# A nanobody against a Eubacteriales phage protein

The starting design was a 119-residue nanobody (VHH), modelled with all three CDR loops against a largely acidic surface of a phage protein from Eubacteriales. All structures and outcomes here were computed, and none was confirmed by experiment.

Target sequence: MDKYDKELLKKIDSGEELTRSELCDIIFEFEIERKDGGNRRWSRSVTTISKIGDRYFSTTWEEGLTEYQENEYYYQPVEVEKKTYEKTITVNEWVPVNQESEDK

Starting nanobody: QVKLEESGGGLVQAGRSLRLSCAASEHLRSVGRLGWFRQAPGKERESVAVIRIYDGSISYADSVKGRFTISRDNAKKTLYLQMNSLKPEDTAVYYCAALRGRNTDLASWGQGTQVTVSS

Predicted starting complex, target first:
Amino acid sequence: MDKYDKELLKKIDSGEELTRSELCDIIFEFEIERKDGGNRRWSRSVTTISKIGDRYFSTTWEEGLTEYQENEYYYQPVEVEKKTYEKTITVNEWVPVNQESEDK
Amino acid sequence: QVKLEESGGGLVQAGRSLRLSCAASEHLRSVGRLGWFRQAPGKERESVAVIRIYDGSISYADSVKGRFTISRDNAKKTLYLQMNSLKPEDTAVYYCAALRGRNTDLASWGQGTQVTVSS
Repeated sequence: MDKYDKELLKKIDSGEELTRSELCDIIFEFEIERKDGGNRRWSRSVTTISKIGDRYFSTTWEEGLTEYQENEYYYQPVEVEKKTYEKTITVNEWVPVNQESEDK
Repeated sequence: QVKLEESGGGLVQAGRSLRLSCAASEHLRSVGRLGWFRQAPGKERESVAVIRIYDGSISYADSVKGRFTISRDNAKKTLYLQMNSLKPEDTAVYYCAALRGRNTDLASWGQGTQVTVSS
């Protein structure tokens, strides 16, 4: 992890707001994953997962969808971790009545 | 997933110009960097020109600085490389790339277009 990365983490840990340039670095240079929200007429919400060293951050931003709509970076990164869990759901469905005898 | 397609390559005399185009299947506003790379026979692929999308900063390889110009047209979802004063040393396959993050695992590459500069 280089010097810039360490300084960026120190700034985040101190609670100091990142500049627009620093936000763009987190969003785009450290990206490992993104999830796009639904498109609006002029923009869409994007959530980017970034990795800096061994730590992960989620940053939500607005992507412009038209020639003249700029991206907007309203939110600071939030430190996150990946949680894995299993969920059991009951599924009900209607299926066609068919022949069970399948010559195999 | 972004699909990239290069065009505009060909055979050209030294000292002449070519303009390469790269068409994208979707808006490129959300990738971190867009660029042109090239690979000559028997050599490693090298960076030629790269735009950082979020601040518009541009970098060029020293060997092309002052001769090549990278640009883009967001409305057409197109990246360009204007290559002036071409030299035989510029002969290579030229690739368009959409680069997401520092890890090239997220990069999307075009198929490449051949540029051949005769003396």

Residues are numbered sequentially along each chain, not by an antibody scheme. In CDR1, R29 hydrogen-bonded to the backbone of target T66, and S30 to target R34 and E63. CDR2 faced a target helix, where binder R52 formed salt bridges with D25 and E29. Binder Y54 hydrogen-bonded to the same acids and lay against target C24 and F28.

In CDR3, R100 paired with target E31, close to the like charge of target R34. Binder G101 and R102 made main-chain hydrogen bonds with target F28 and E29, respectively. The R102 side chain reached target D5 and F30, and binder L106 rested on target I32.

Each step mutated the reference, meaning the best design up to that point.

## The CDR loops around the target helix

Step 1, H27Q+Y54D+G101Y, was expected to reduce affinity greatly. Binder H27 had no stable contact, whereas Y54 and G101 both met target F28. The variant could not be placed reliably, so its contacts are unknown. An aspartate at 54 may have been repelled by target D25 and E29, but the mutations' effects were not separated.

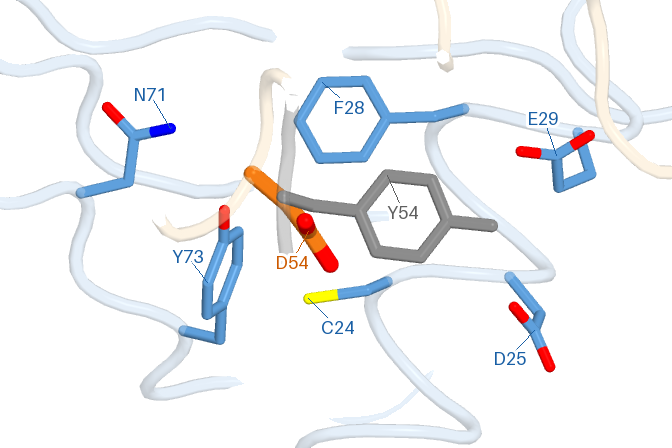
Y54D beside target C24, D25, F28 and E29, with the old side chain in gray, the new one in orange and target residues in blue. These views use one predicted model apiece and draw its polar contacts as dashes; some don't hold up in repeat predictions, and the text doesn't count them.

With R33L+Y54N+G101D in step 2, predicted affinity decreased sharply. Binder R33, in CDR1, had only grazed target E29, while the other mutations again altered residues that held the helix. No dependable binding mode emerged. Removing a positive charge and adding a negative one plausibly suited this acidic surface poorly.

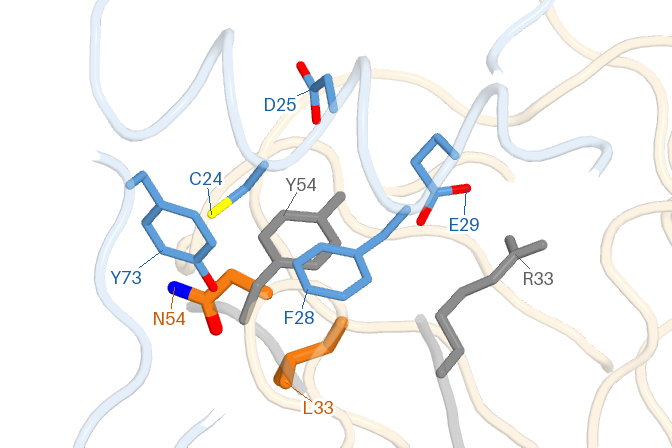
Y54N and R33L with target C24, D25, F28 and E29.

Step 3, R29I+G101F+L106V, gave a much poorer predicted binder. An isoleucine side chain cannot hydrogen-bond to target T66 as R29 had, and valine has less reach toward target I32 than leucine. The modelled complex was too uncertain to show whether either mattered alongside the new bulk at binder position 101.

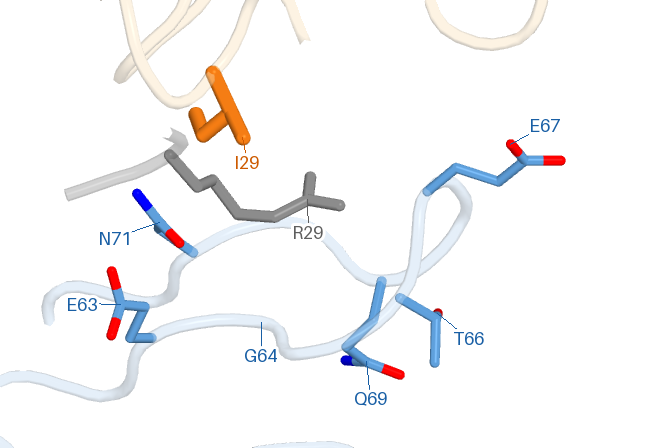
R29I near target G64, T66, E67, Q69 and N71.

In step 4, R29T+R33E+G101E was predicted to destabilize the complex severely. The mutations shortened the side chain that had reached target T66 and introduced acids near target E29. Charge repulsion is a reasonable guess, though no trustworthy structure supported it.

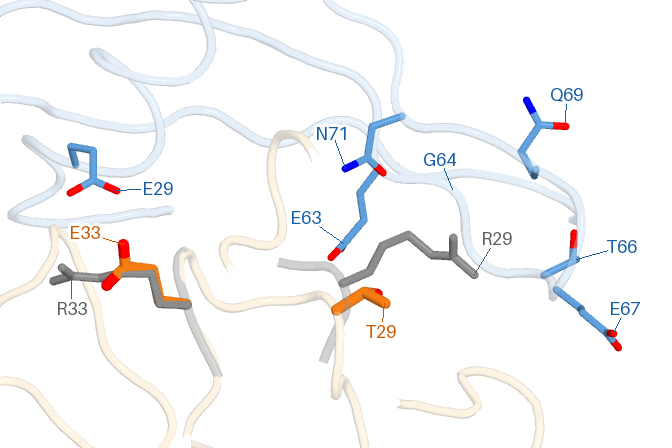
R29T and R33E, overlaid on the reference pose, with target E29, E63, T66 and E67.

Step 5 made G101K alone, and predicted affinity fell steeply. The glycine's backbone had bonded to that of target F28, and the lysine variant found no convincing position. Even a charge complementary to the surface failed here, suggesting that this part of CDR3 needed glycine's small size or backbone freedom. Losing G101 might therefore also account for the preceding results.

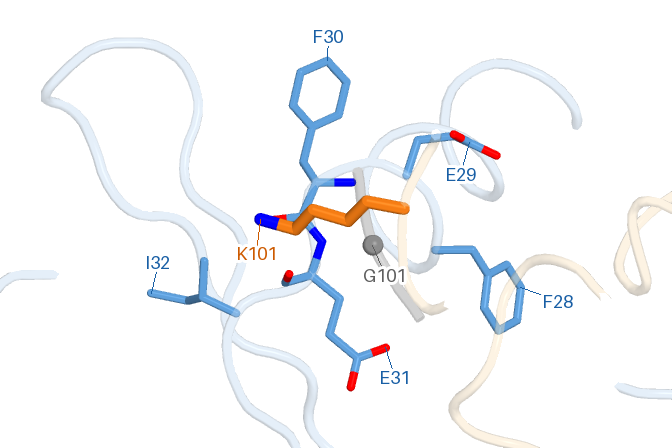
G101K, superimposed on the reference pose, beside target F28, E29, F30 and E31.

Y54K+R100G, in step 6, was expected to reduce affinity by a wide margin. It removed both the ring lying on target C24 and F28 and the arginine paired with target E31, and the nanobody's placement became uncertain. Either loss could have been responsible, since G101 remained intact.

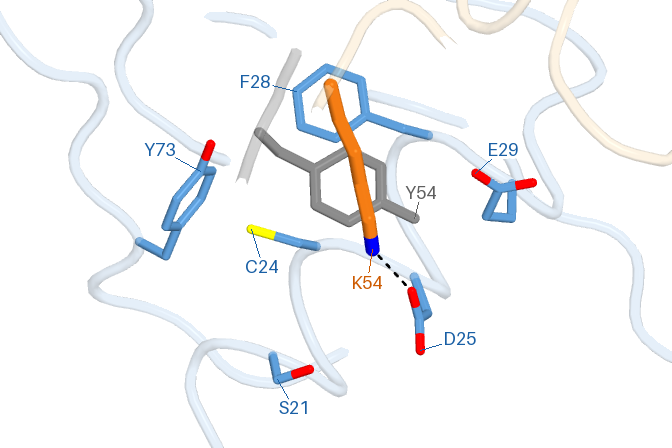
Y54K facing target C24, D25, F28 and E29.

## CDR2 outside the contact surface, and CDR1 at the target strands

Step 7 introduced I53T, and predicted affinity increased. Neither side chain at this CDR2 position touched the target consistently. Elsewhere, binder H27 settled against target L65 and T66, and R29 gained a hydrogen bond to the backbone of target E67, while S30 lost its bond to target E63. The local contacts do not explain the gain, which may have been an indirect effect on how the loops sat. I53T was carried forward.

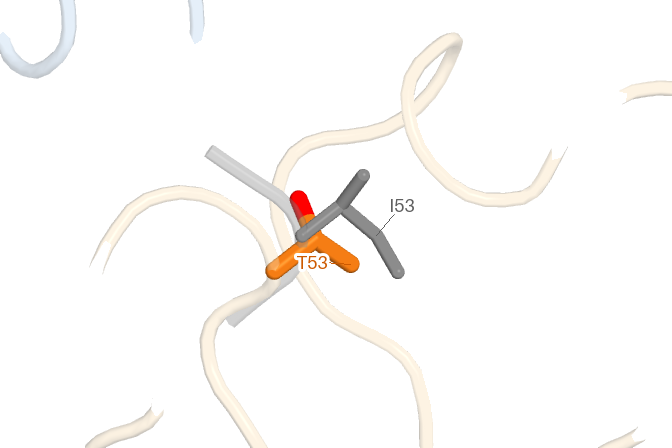
I53T, with no target residue near enough to be drawn.

Step 8 added S30R+S57R+T104S and produced a better predicted binder. Binder R30 kept the backbone hydrogen bond to target R34, lay against R34 and E63, and formed salt bridges with target D36 and E63. Those pairings may have outweighed its closeness to the positive target residues R34 and R44, and the loss of binder R29's bond to target E67. Positions 57 and 104 made no lasting contact before or after, so S30R is the likeliest contributor, although it was never tested alone. All three mutations entered the reference.

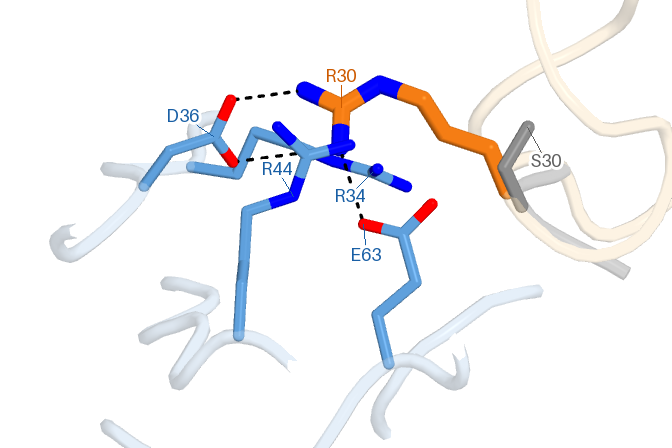
S30R among target R34, D36, R44 and E63.

## CDR3 and the contacts on either side

In step 9, G101F by itself was predicted to destabilize the complex greatly. The phenylalanine lay against target E29 and made a backbone hydrogen bond to it, but the main-chain bond to target F28 disappeared. Binder R29 also let go of target G64, and R100 no longer rested on target R34. Making room for the ring apparently disturbed the interface well beyond CDR3.

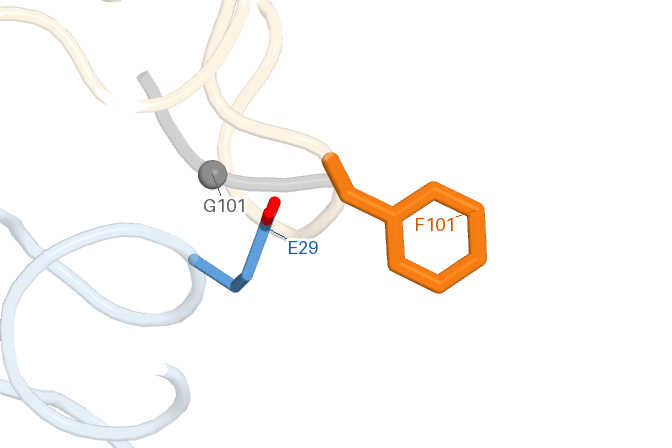
G101F next to target E29, with the earlier binder laid onto the new pose.

Step 10, R29S+G101N, brought a large decrease in predicted affinity. In the reference, binder R29 hydrogen-bonded to the backbones of target G64, T66 and Q69, a span that serine is probably too short to cover. No reliable arrangement was found, and replacing G101 could have been enough to cause that.

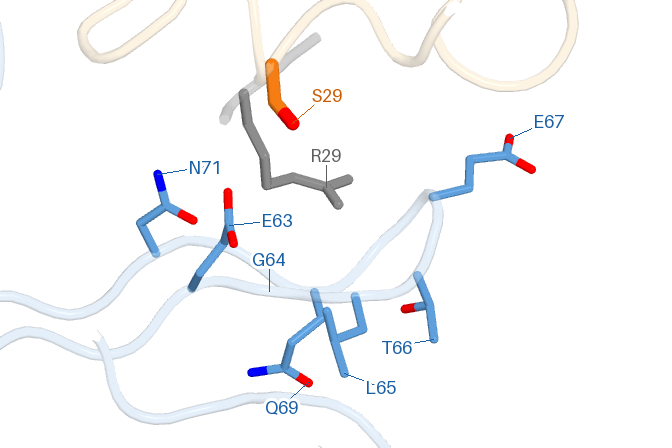
R29S beside target G64, T66, Q69 and N71.

R30H+R102W made step 11 a far poorer predicted binder. Binder R30 had paired with target D36 and E63, and R102 with target D5. A mostly neutral histidine and an uncharged tryptophan would be unlikely to preserve those salt bridges, but the variant's contacts could not be established.

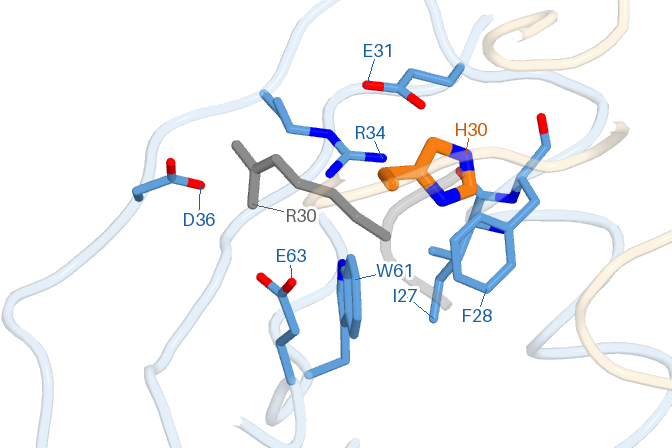
R30H, placed on the reference pose, with target R34, D36, W61 and E63.

Step 12 combined R52Y+Y54H+G101F and was expected to reduce affinity drastically. It took away the charge that binder R52 offered target D25 and changed the ring resting on the helix, leaving no credible pose. G101F had already been very costly alone, so this step said little about the CDR2 mutations.

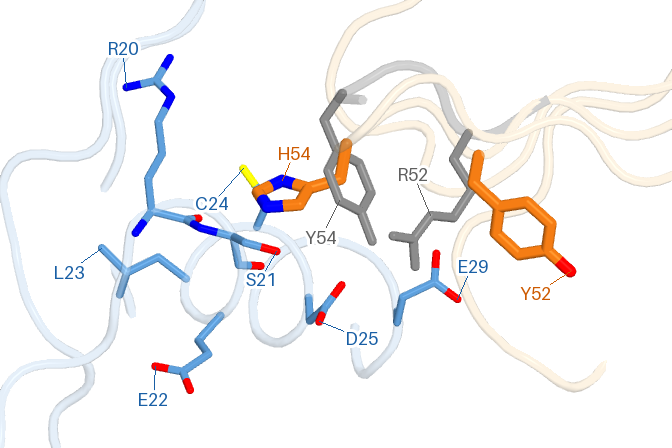
Y54H and R52Y, overlaid on the reference pose, near target S21, C24, D25 and E29.

## CDR1 at the target loop

In step 13, R29K+I58T was predicted to stabilize the complex. Like the arginine, binder K29 lay against target G64 and N71 and hydrogen-bonded to target T66, Q69 and N71, although the bond to G64 was lost. Position 58 in CDR2 still had no steady contact. Binder H27 traded packing against target L65 for E67, while binder R30 and A75 stopped resting on target R34 and E67, respectively. Lysine evidently could serve as a donor to this loop's backbone, but the contacts do not clearly explain the improvement. Both mutations were kept.

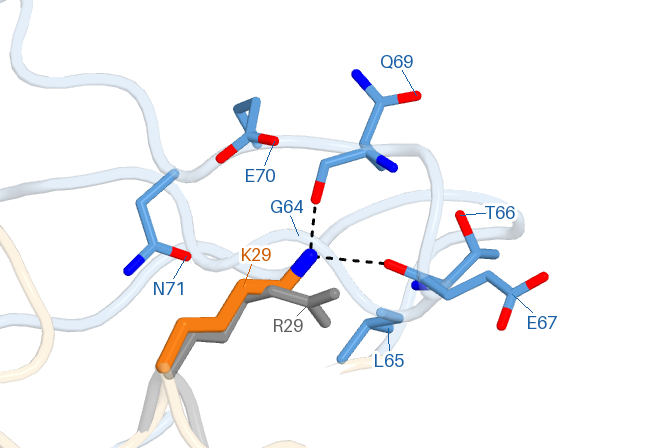
R29K against target G64, T66, Q69 and N71.

## The acids in and beside the target helix

Step 14 made R33Y, and predicted affinity decreased greatly. By this point, binder R33 formed a salt bridge with target E29. Tyrosine still touched and hydrogen-bonded to that acid but could not balance its charge. Binder R52 switched from target D25 to E29, R102 gained a main-chain bond with E29, and H27 lost contact with target E67. The pattern suggests that D25 and E29 were best served by each having its own positive partner.

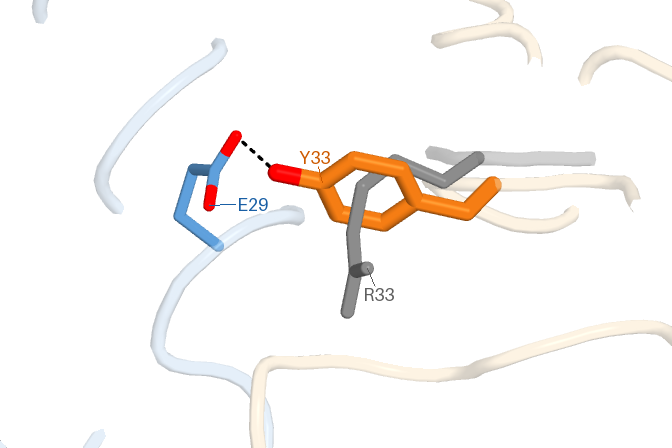
R33Y beside target E29.

Step 15, E26T+R33H+R102K, yielded a much poorer predicted binder. Each original residue had formed a salt bridge: binder E26 with target R44, R33 with target E29, and R102 with target D5. The variant could not be positioned with confidence. Losing the charge at 33 would fit the previous result, so whether lysine could stand in for R102 remained open.

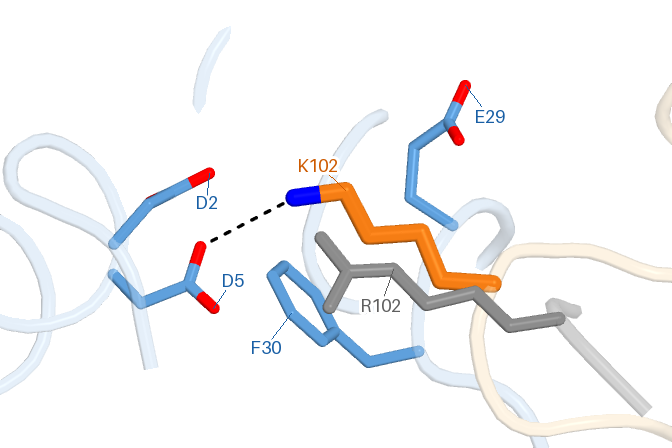
R102K with target D2, D5, E29 and F30.

Y54F, in step 16, was expected to reduce affinity, though less severely than the other setbacks. The ring stayed against target C24 and F28 but no longer touched D25 or hydrogen-bonded to D25 and E29. Because only the hydroxyl was removed, its bonds to those acids probably added to what the ring provided.

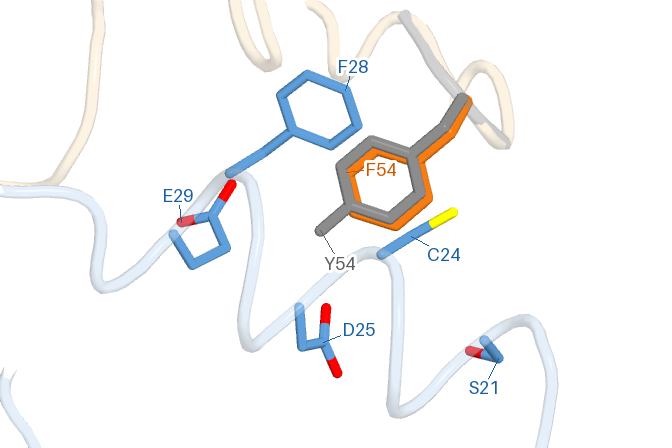
Y54F against target C24, D25, F28 and E29.

## The interface as a whole

The best design came from step 13 and carried R29K+S30R+I53T+S57R+I58T+T104S. It was a far better predicted binder than the starting nanobody, with moderate confidence in its modelled interface.

Final nanobody: QVKLEESGGGLVQAGRSLRLSCAASEHLKRVGRLGWFRQAPGKERESVAVIRTYDGRTSYADSVKGRFTISRDNAKKTLYLQMNSLKPEDTAVYYCAALRGRNSDLASWGQGTQVTVSS

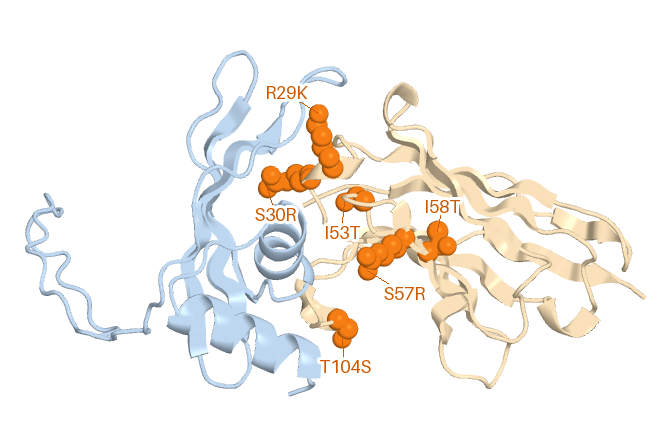
The whole final complex, with the target in pale blue, the binder in pale orange and side chains that differ from the start as orange spheres.

The predictions favored a binder that met the target's acids with positive side chains: binder R30 at D36 and E63, R33 at E29, R52 at D25, R100 at E31 and R102 at D5. Of these, only R33 was tested alone. Binder E26 supplied the opposite pairing with target R44, while H27 and L106 added packing against the target's T66 loop and I32. At binder position 29, a long hydrogen-bond donor, lysine or arginine, suited the backbone of that loop.

At the target helix, the predictions favored tyrosine at binder position 54, for both its ring and its hydroxyl, and glycine at 101, where the main chain met target F28. The clearest changes to avoid were adding a side chain at 101, trading the charge at 33 for a neutral ring, and removing the hydroxyl at 54.